Designing a nanobody against KhpA

The target was the bacterial RNA-binding protein KhpA: MNELRELIEYIVKALVDNPEKVEVKEIAGEKSIIYELKVGEGDLGKVIGKEGRTAKAVRTIITAAAMKQGKRTVLEILE

The starting nanobody was this: QVQLQESGGGSVQAGGSLRLSCVASGSIRRVDLMDWYRQAPGKQRELVAGIDVNGITIYGDFVKGRFTISRDNAKNTVYLQMDSLKPEDTAVYYCAAVAEIGPKPVRDYWGHGTQVTVSS

Modelled complex:
């Protein structure tokens, strides 16, 4: 699942002002993966977007991509 | 420990509707994922629908808009509304969850299943 973590990083780094501060932690279970995302100071709003629309889009893409590999995922955005 | 209990299964005629429920109980800090899977005799278990803690949903390709998953976080309950049922939907439907008991770890849980039978 390194490809999925890299996909999250790629998308999020394109959205933020401080891509070098983007961190994605992976917590793997048997059929599930939890991704914990941290971004730099002031970048949280850029990942979440107006009315949360950006975060929903990112979560939707990652969920669909993981499902092709038979995995269920949750993307958590940490403060 | 977490226990999952399905309900709402039964027999219906083709074109009918059923609503499945699954309640998660036990020492639960948070339920990250709640999903429905199904398995017909001689076939592999397949995802029907899933919903995560952030409300993101996913459906198996065969669903074609006929089913709707929802959850009530206050009750740790997931629902599957199944409309326009077809005989090929006949299967045992299983609730599955990914839940956090303490700070960590995250664990996968499965219910015992509920039978859904759709007659021609």
């Amino acid at each position: 699942m390194n490809e999925l973590r890299e996909l999250i990083e790629y998308i999020v780094k394109a959205l933020v002002d401080n891509p070098e501060k983007v961190e994605v932690k992976e917590i793997a279970g048997e059929k599930s993966i939890i991704y914990e995302l941290k971004v730099g100071e002031g970048d949280l709003g850029k990942v979440i977007g107006k009315e949360g629309r950006t975060a929903k889009a990112v979560r939707t893409i990652i969920t669909a991509a993981a499902m092709k590999q038979g995995k269920r995922t949750v993307l958590e955005i940490l403060e | 420990q977490v226990q999952l209990q399905e309900s709402g299964g039964g027999s219906v005629q083709a074109g009918g509707s059923l609503r499945l429920s699954c309640v998660a109980s036990g020492s639960i800090r948070r339920v990250d994922l709640m999903d429905w899977y199904r398995q017909a005799p001689g076939k592999q278990r397949e995802l029907v629908a899933g919903i995560d803690v952030n409300g993101i949903t996913i459906y198996g390709d065969f669903v074609k808009g006929r089913f709707t998953i929802s959850r009530d976080n206050a009750k740790n309950t997931v629902y599957l509304q199944m409309d326009s049922l077809k005989p090929e939907d006949t299967a045992v439907y299983y609730c599955a969850a990914v839940a956090e008991i303490g700070p960590k770890p995250v664990r996968d849980y499965w219910g015992h299943g509920t039978q859904v039978t759709v007659s021609s």

The site lay on KhpA's strands, around I34 and from R72 to E76, flanked by a helix carrying R59, T63 and M67 and a loop carrying E30 and K31. All structures and outcomes here were computed, and none was checked by experiment. Numbering is sequential along each chain, and residues belong to the binder unless assigned to the target. Each variant was built on the best design so far, the baseline, and compared with it.

1. The first variant was G50Y/I58L, both in CDR2. G50 had grazed target R72, while I58 rested on target T63 and M67. Once these mutations were introduced, the nanobody became a far weaker predicted binder. It had no reliable pose, so crowding by the tyrosine was only a possible explanation.

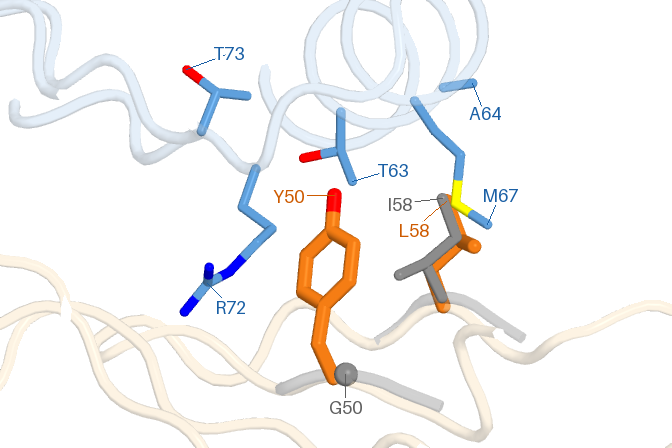
G50Y and I58L near target T63, M67 and R72, with old side chains in gray, new ones in orange and target residues in blue. These views use one predicted model apiece and draw its polar contacts as dashes; the text counts only contacts that most of the models share.

2. Next came L33M/I51L/I56F/I58L. L33 in CDR1 had lain against target R72 and V74. In CDR2, I51 brushed that arginine, and I56 and I58 covered the target helix. The predicted interface was far worse than the baseline's, with no dependable placement. All four side chains stayed hydrophobic, suggesting that shape mattered too.

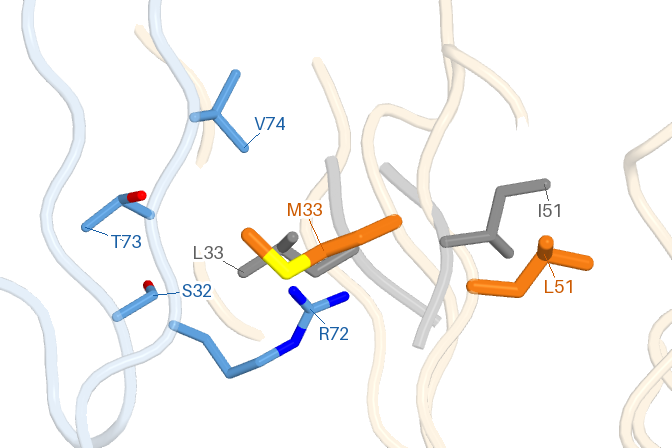
L33M and I51L beside target R72, T73 and V74.

3. In D32M/V53Y/N54E, D32 had touched target I34 near the like-charged E76, V53 had skimmed target V74 and E76, and N54 had met target R59 and hydrogen-bonded to E76 and the L75 backbone. With these mutations, the binder was predicted to grip worse. M32 reached target V74, while Y53 hydrogen-bonded to target R59 and E54 formed a salt bridge with it. Packing on target T63 and S32 disappeared, perhaps outweighing those gains.

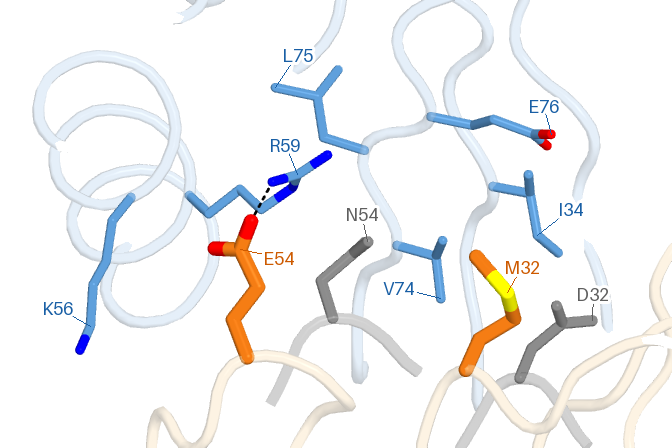
N54E and D32M among target I34, R59, V74 and E76.

4. N54Q/D108F altered two hydrogen-bonding residues: N54, at target L75 and E76, and D108 in CDR3, at the target K31 backbone. For this pair, the computed verdict was strongly unfavorable. No trustworthy pose emerged. A phenylalanine side chain cannot replace aspartate's hydrogen bond, which may have contributed.

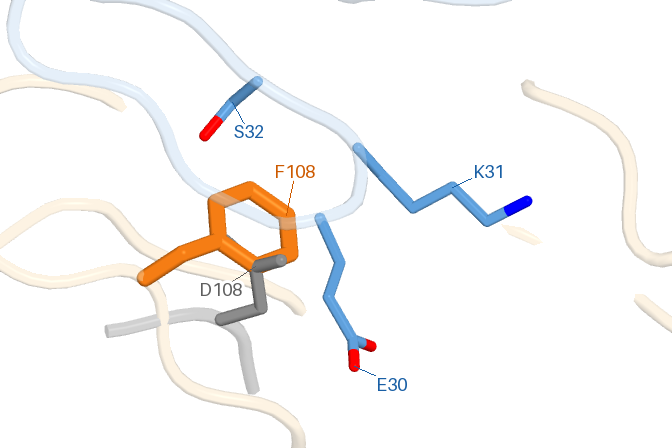
D108F beside target E30, K31 and S32.

5. L33F/D52T/N54Q/D108V changed those same two residues, along with L33 on target R72 and V74, and D52, which lightly touched that strand. With these in place, the target was engaged far worse in the prediction than by the baseline. The binder's position was uncertain, leaving no contacts to explain the loss.

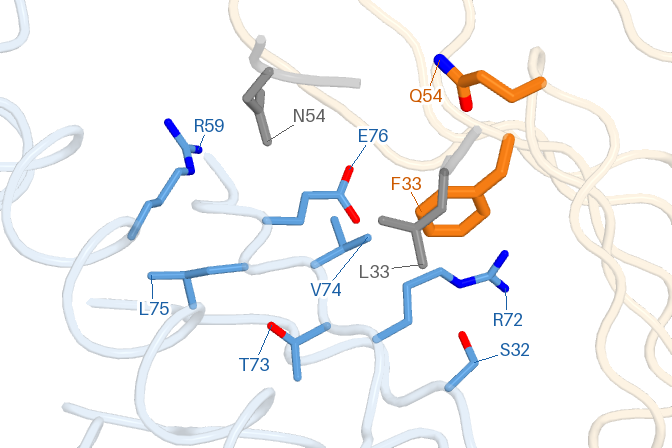
L33F and N54Q with target R59 and the strand from R72 to E76.

6. I51T/D108L replaced an isoleucine at the fringe of target R72 and the aspartate bonded to the target K31 backbone. Introducing them brought a steep decline in predicted binding, without a convincing pose. Losing the polar group at 108 was again a plausible cause, though it was not isolated.

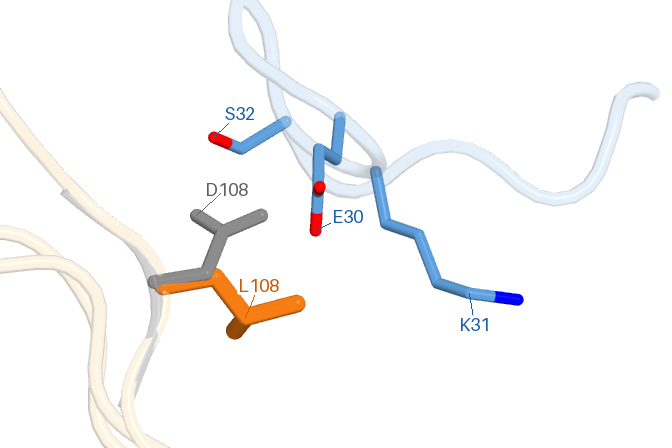
D108L near target E30, K31 and S32, with the variant laid onto the earlier design's pose.

7. D32H/I58V/K104D/D108E involved I58, on the target helix, and three residues near like charges: D32 by target E76, K104 by target K25 and D108 by target E30. Once these were introduced, the nanobody became a tighter predicted binder, and all four were carried forward. H32 hydrogen-bonded to target E76 and lay against I34 and V74, V58 added target R72, and D104 made no lasting contact. E108, still near target E30, bonded to the backbone of E30, K31 and S32 and to the S32 side chain. Less repulsion at 32 and 104 and longer reach at 108 could each have helped.

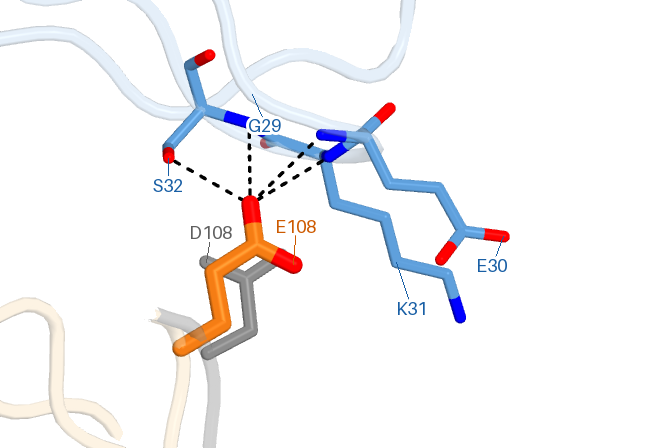
D108E alongside target G29, E30, K31 and S32.

8. G50T/E108Y replaced the glycine bordering target R72 and the glutamate holding the target loop. The modelled interface was far poorer than the new baseline's. No pose was secure, but a bulky phenol seemed unlikely to reproduce the carboxylate's hydrogen bonds.

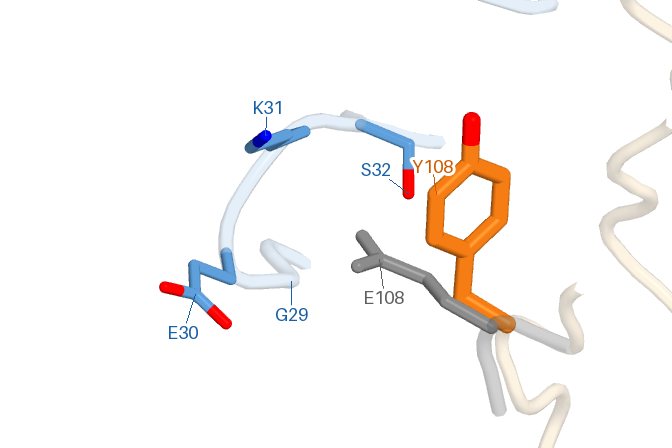
E108Y near target G29 through S32, with the variant overlaid on the earlier design's pose.

9. V106W/E108W put two tryptophans into CDR3, where V106 had rested on target I34 and E108 had held the target loop. With them, the binder was expected to grip far worse. W106 still met target I34, and W108 touched target R72 and hydrogen-bonded to S32. The bonds to the loop backbone were gone, and extra bulk apparently did not compensate.

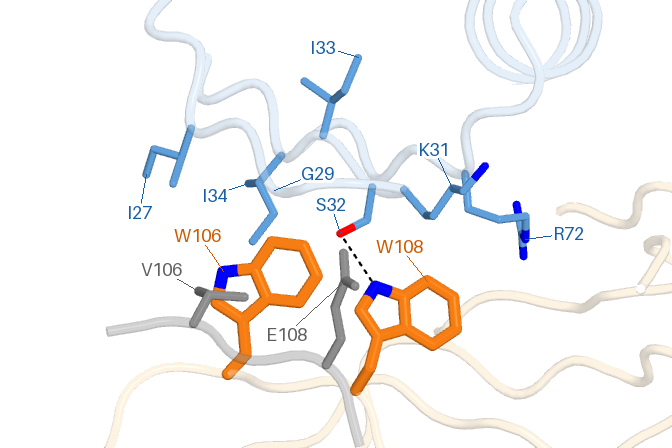
E108W and V106W among target I27, S32, I34 and R72.

10. V53I/I56L made two conservative changes in CDR2, where V53 had skimmed target V74 and E76 and I56 had leaned on target R59 and T63. Here the computed verdict was neutral, and the baseline stayed. Both new side chains kept those contacts, suggesting some tolerance for similar aliphatic residues, although N54 lost its bond to the target L75 backbone.

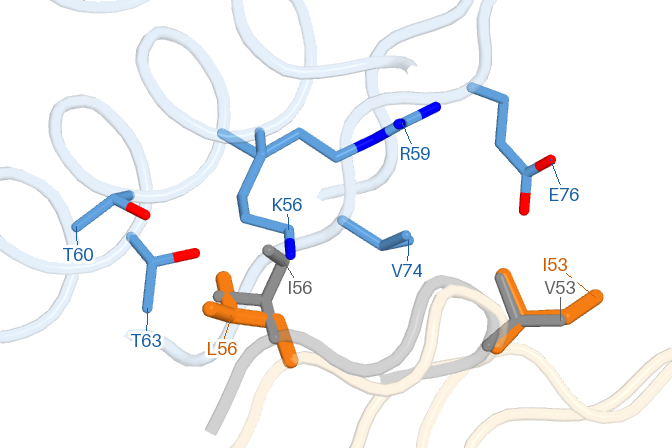
I56L and V53I near target R59, T63, V74 and E76.

11. Then came L33I/N54F. In the baseline, L33 touched target R72, and N54 hydrogen-bonded to target R59 and the L75 backbone. With the pair in place, the target was predicted to be engaged better, and this became the baseline. I33 spread across target R72, T73 and V74, while F54 lay against target R59, V74 and E76. Broader packing over the strand probably repaid the lost hydrogen bonds, though neither mutation was tested alone.

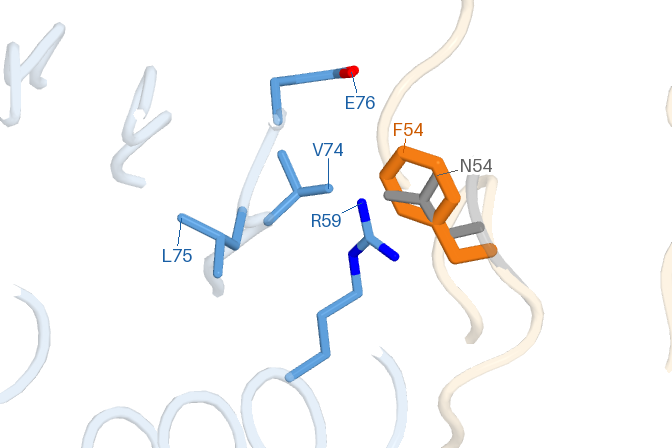
N54F with target R59, V74, L75 and E76.

12. R30Q/H32N/D35Y/F54Q changed both salt-bridging residues of CDR1, R30 at target E76 and D35 at target R72, plus H32 and F54, which covered target V74 and E76. Introducing these gave a large drop in predicted binding and no credible pose. Giving up charge pairing and ring packing together was a likely reason.

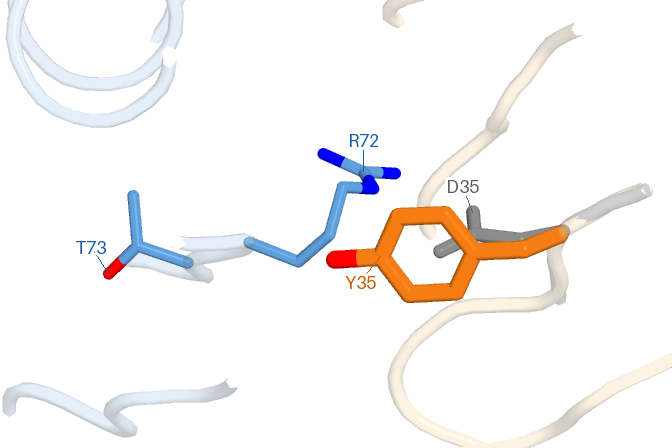
D35Y beside target R72 and T73, with the variant placed on the earlier design's pose.

13. In R30I/H32Q/G50Y/V58Y, R30 and H32 had bonded to target E76, G50 had bordered target R72, and V58 had touched target M67 and R72. Once mutated, the nanobody became a much weaker binder in the model. Q32 kept the hydrogen bond, Y58 stayed on target M67, and Y50 found room against target M67 and R72. I30 had no stable partner, so the missing salt bridge may have mattered, as may E108's lost bond to the target S32 backbone.

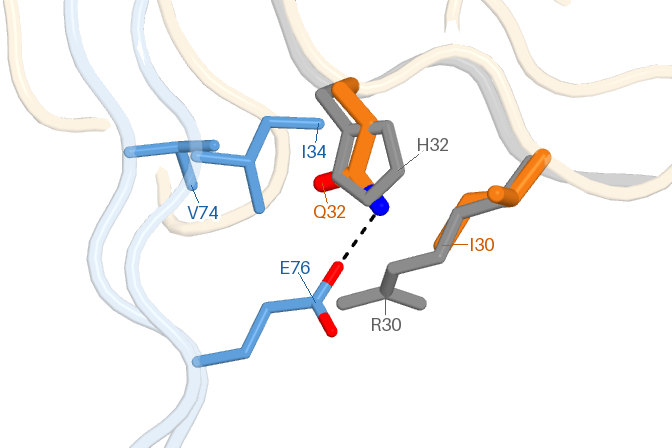
H32Q and R30I near target I34, V74 and E76.

14. R30N/I33T put small polar residues where R30 had paired with target E76 and I33 had spanned target R72 to V74. The predicted interface fell far below the baseline's. N30 made no persistent contact, and T33 retained only target R72. This suggested that the salt bridge, the hydrophobic cover on the strand, or both were important.

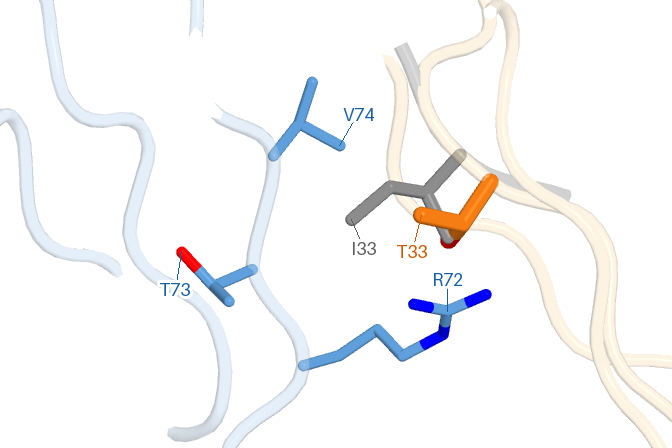
I33T against target R72, T73 and V74.

15. H32A/I33S/I51K/E108Q altered H32 and I33 on the target strands, I51 at the edge of target R72, and E108 on the target loop. With these, the modelled binder gripped far worse. A32, S33 and K51 hardly reached the target, and Q108 kept only the bond to the target K31 backbone. F54 also lost target V74 and E76. Smaller side chains probably left the strands uncovered, and a neutral amide seemed a poor substitute for the carboxylate.

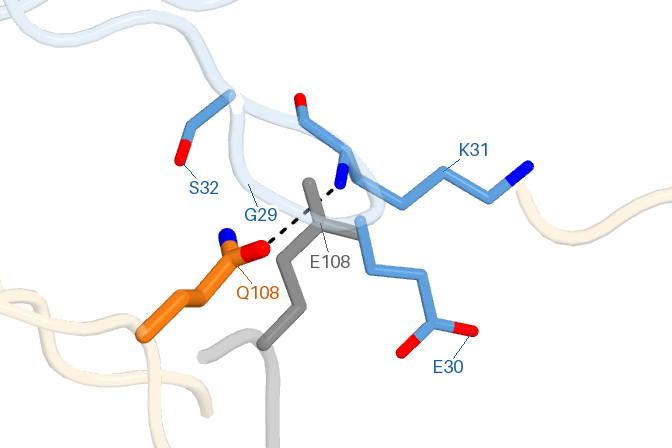
E108Q beside target E30, K31 and S32.

16. I28S/V53I/E100Q lay at the periphery: I28 in CDR1 and E100 in CDR3 had no consistent target contact, and V53 only brushed target V74 and E76. The computed verdict was favorable, and all three joined the baseline. Q100 and the unchanged V106 now touched target I27, while S28 stayed out of contact and I53 remained marginal. Removing a negative charge may have let CDR3 settle closer, but the mutations' contributions were not separated.

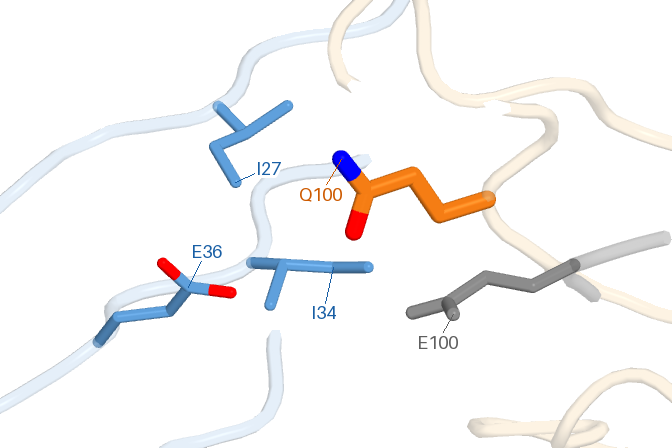
E100Q near target I27, I34 and E36.

17. In I33R/D35N/V106F, I33 had covered target R72 to V74, D35 had paired with target R72, and V106 had touched target I27, A28 and I34. With these in place, predicted engagement was far worse than the baseline's. The binder adopted a different pose, with R33 salt-bridged to target E36 and E76, F106 making backbone bonds to target I77 and E79, and N35 lacking a steady partner. The more positive CDR1 may have favored acidic residues over target R72.

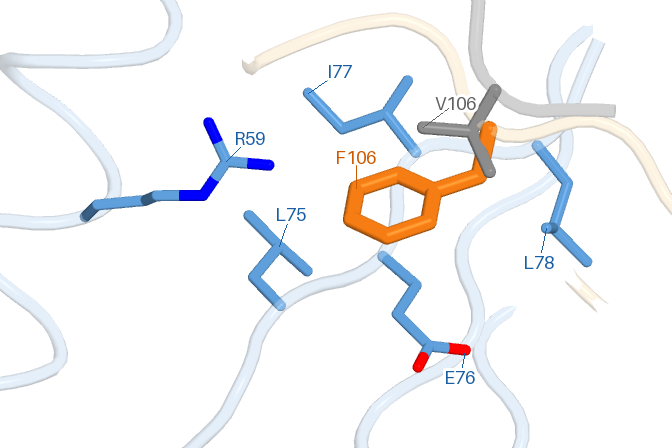
V106F near target E76, I77 and L78, with the old binder laid onto the new pose.

The best design overall was variant 16, predicted to bind far better than the start. It carried I28S/D32H/L33I/V53I/N54F/I58V/E100Q/K104D/D108E.

Its sequence was: QVQLQESGGGSVQAGGSLRLSCVASGSSRRVHIMDWYRQAPGKQRELVAGIDIFGITVYGDFVKGRFTISRDNAKNTVYLQMDSLKPEDTAVYYCAAVAQIGPDPVREYWGHGTQVTVSS

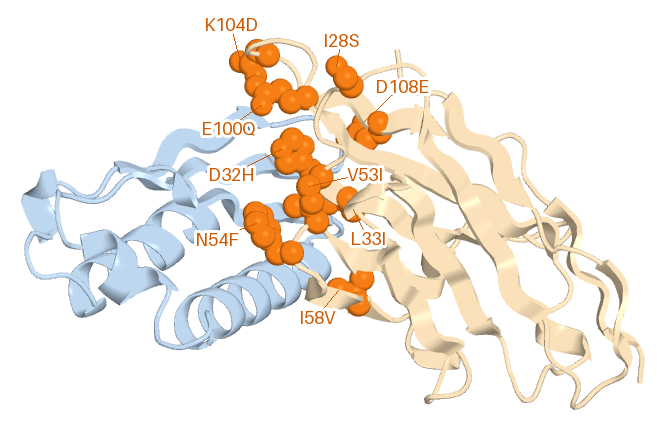
The whole final complex, with the target in pale blue, the binder in pale orange and side chains that differ from the start as orange spheres.

So what did KhpA want from a binder? Mutations always came in groups, so the lessons for single positions remain inferences. The predictions favored close packing over the target strand from R72 to E76, with histidine at 32, isoleucine at 33 and phenylalanine at 54. They also favored a complementary charge at each end, D35 for target R72 and R30 for target E76.

On one flank, they favored aliphatic side chains at 47, 56 and 58 against the target helix. On the other, they favored valine at 106 and glutamine at 100 by target I27, and glutamate at 108 to accept hydrogen bonds from the target loop's backbone, despite the like charge nearby.

The predictions went against every variant that removed the acid at 108, replaced R30 or D35, enlarged G50 or made position 33 polar. Added aromatic bulk at 50, 56, 58, 106 or 108 also appeared only in much weaker predicted binders, even when it made new contacts.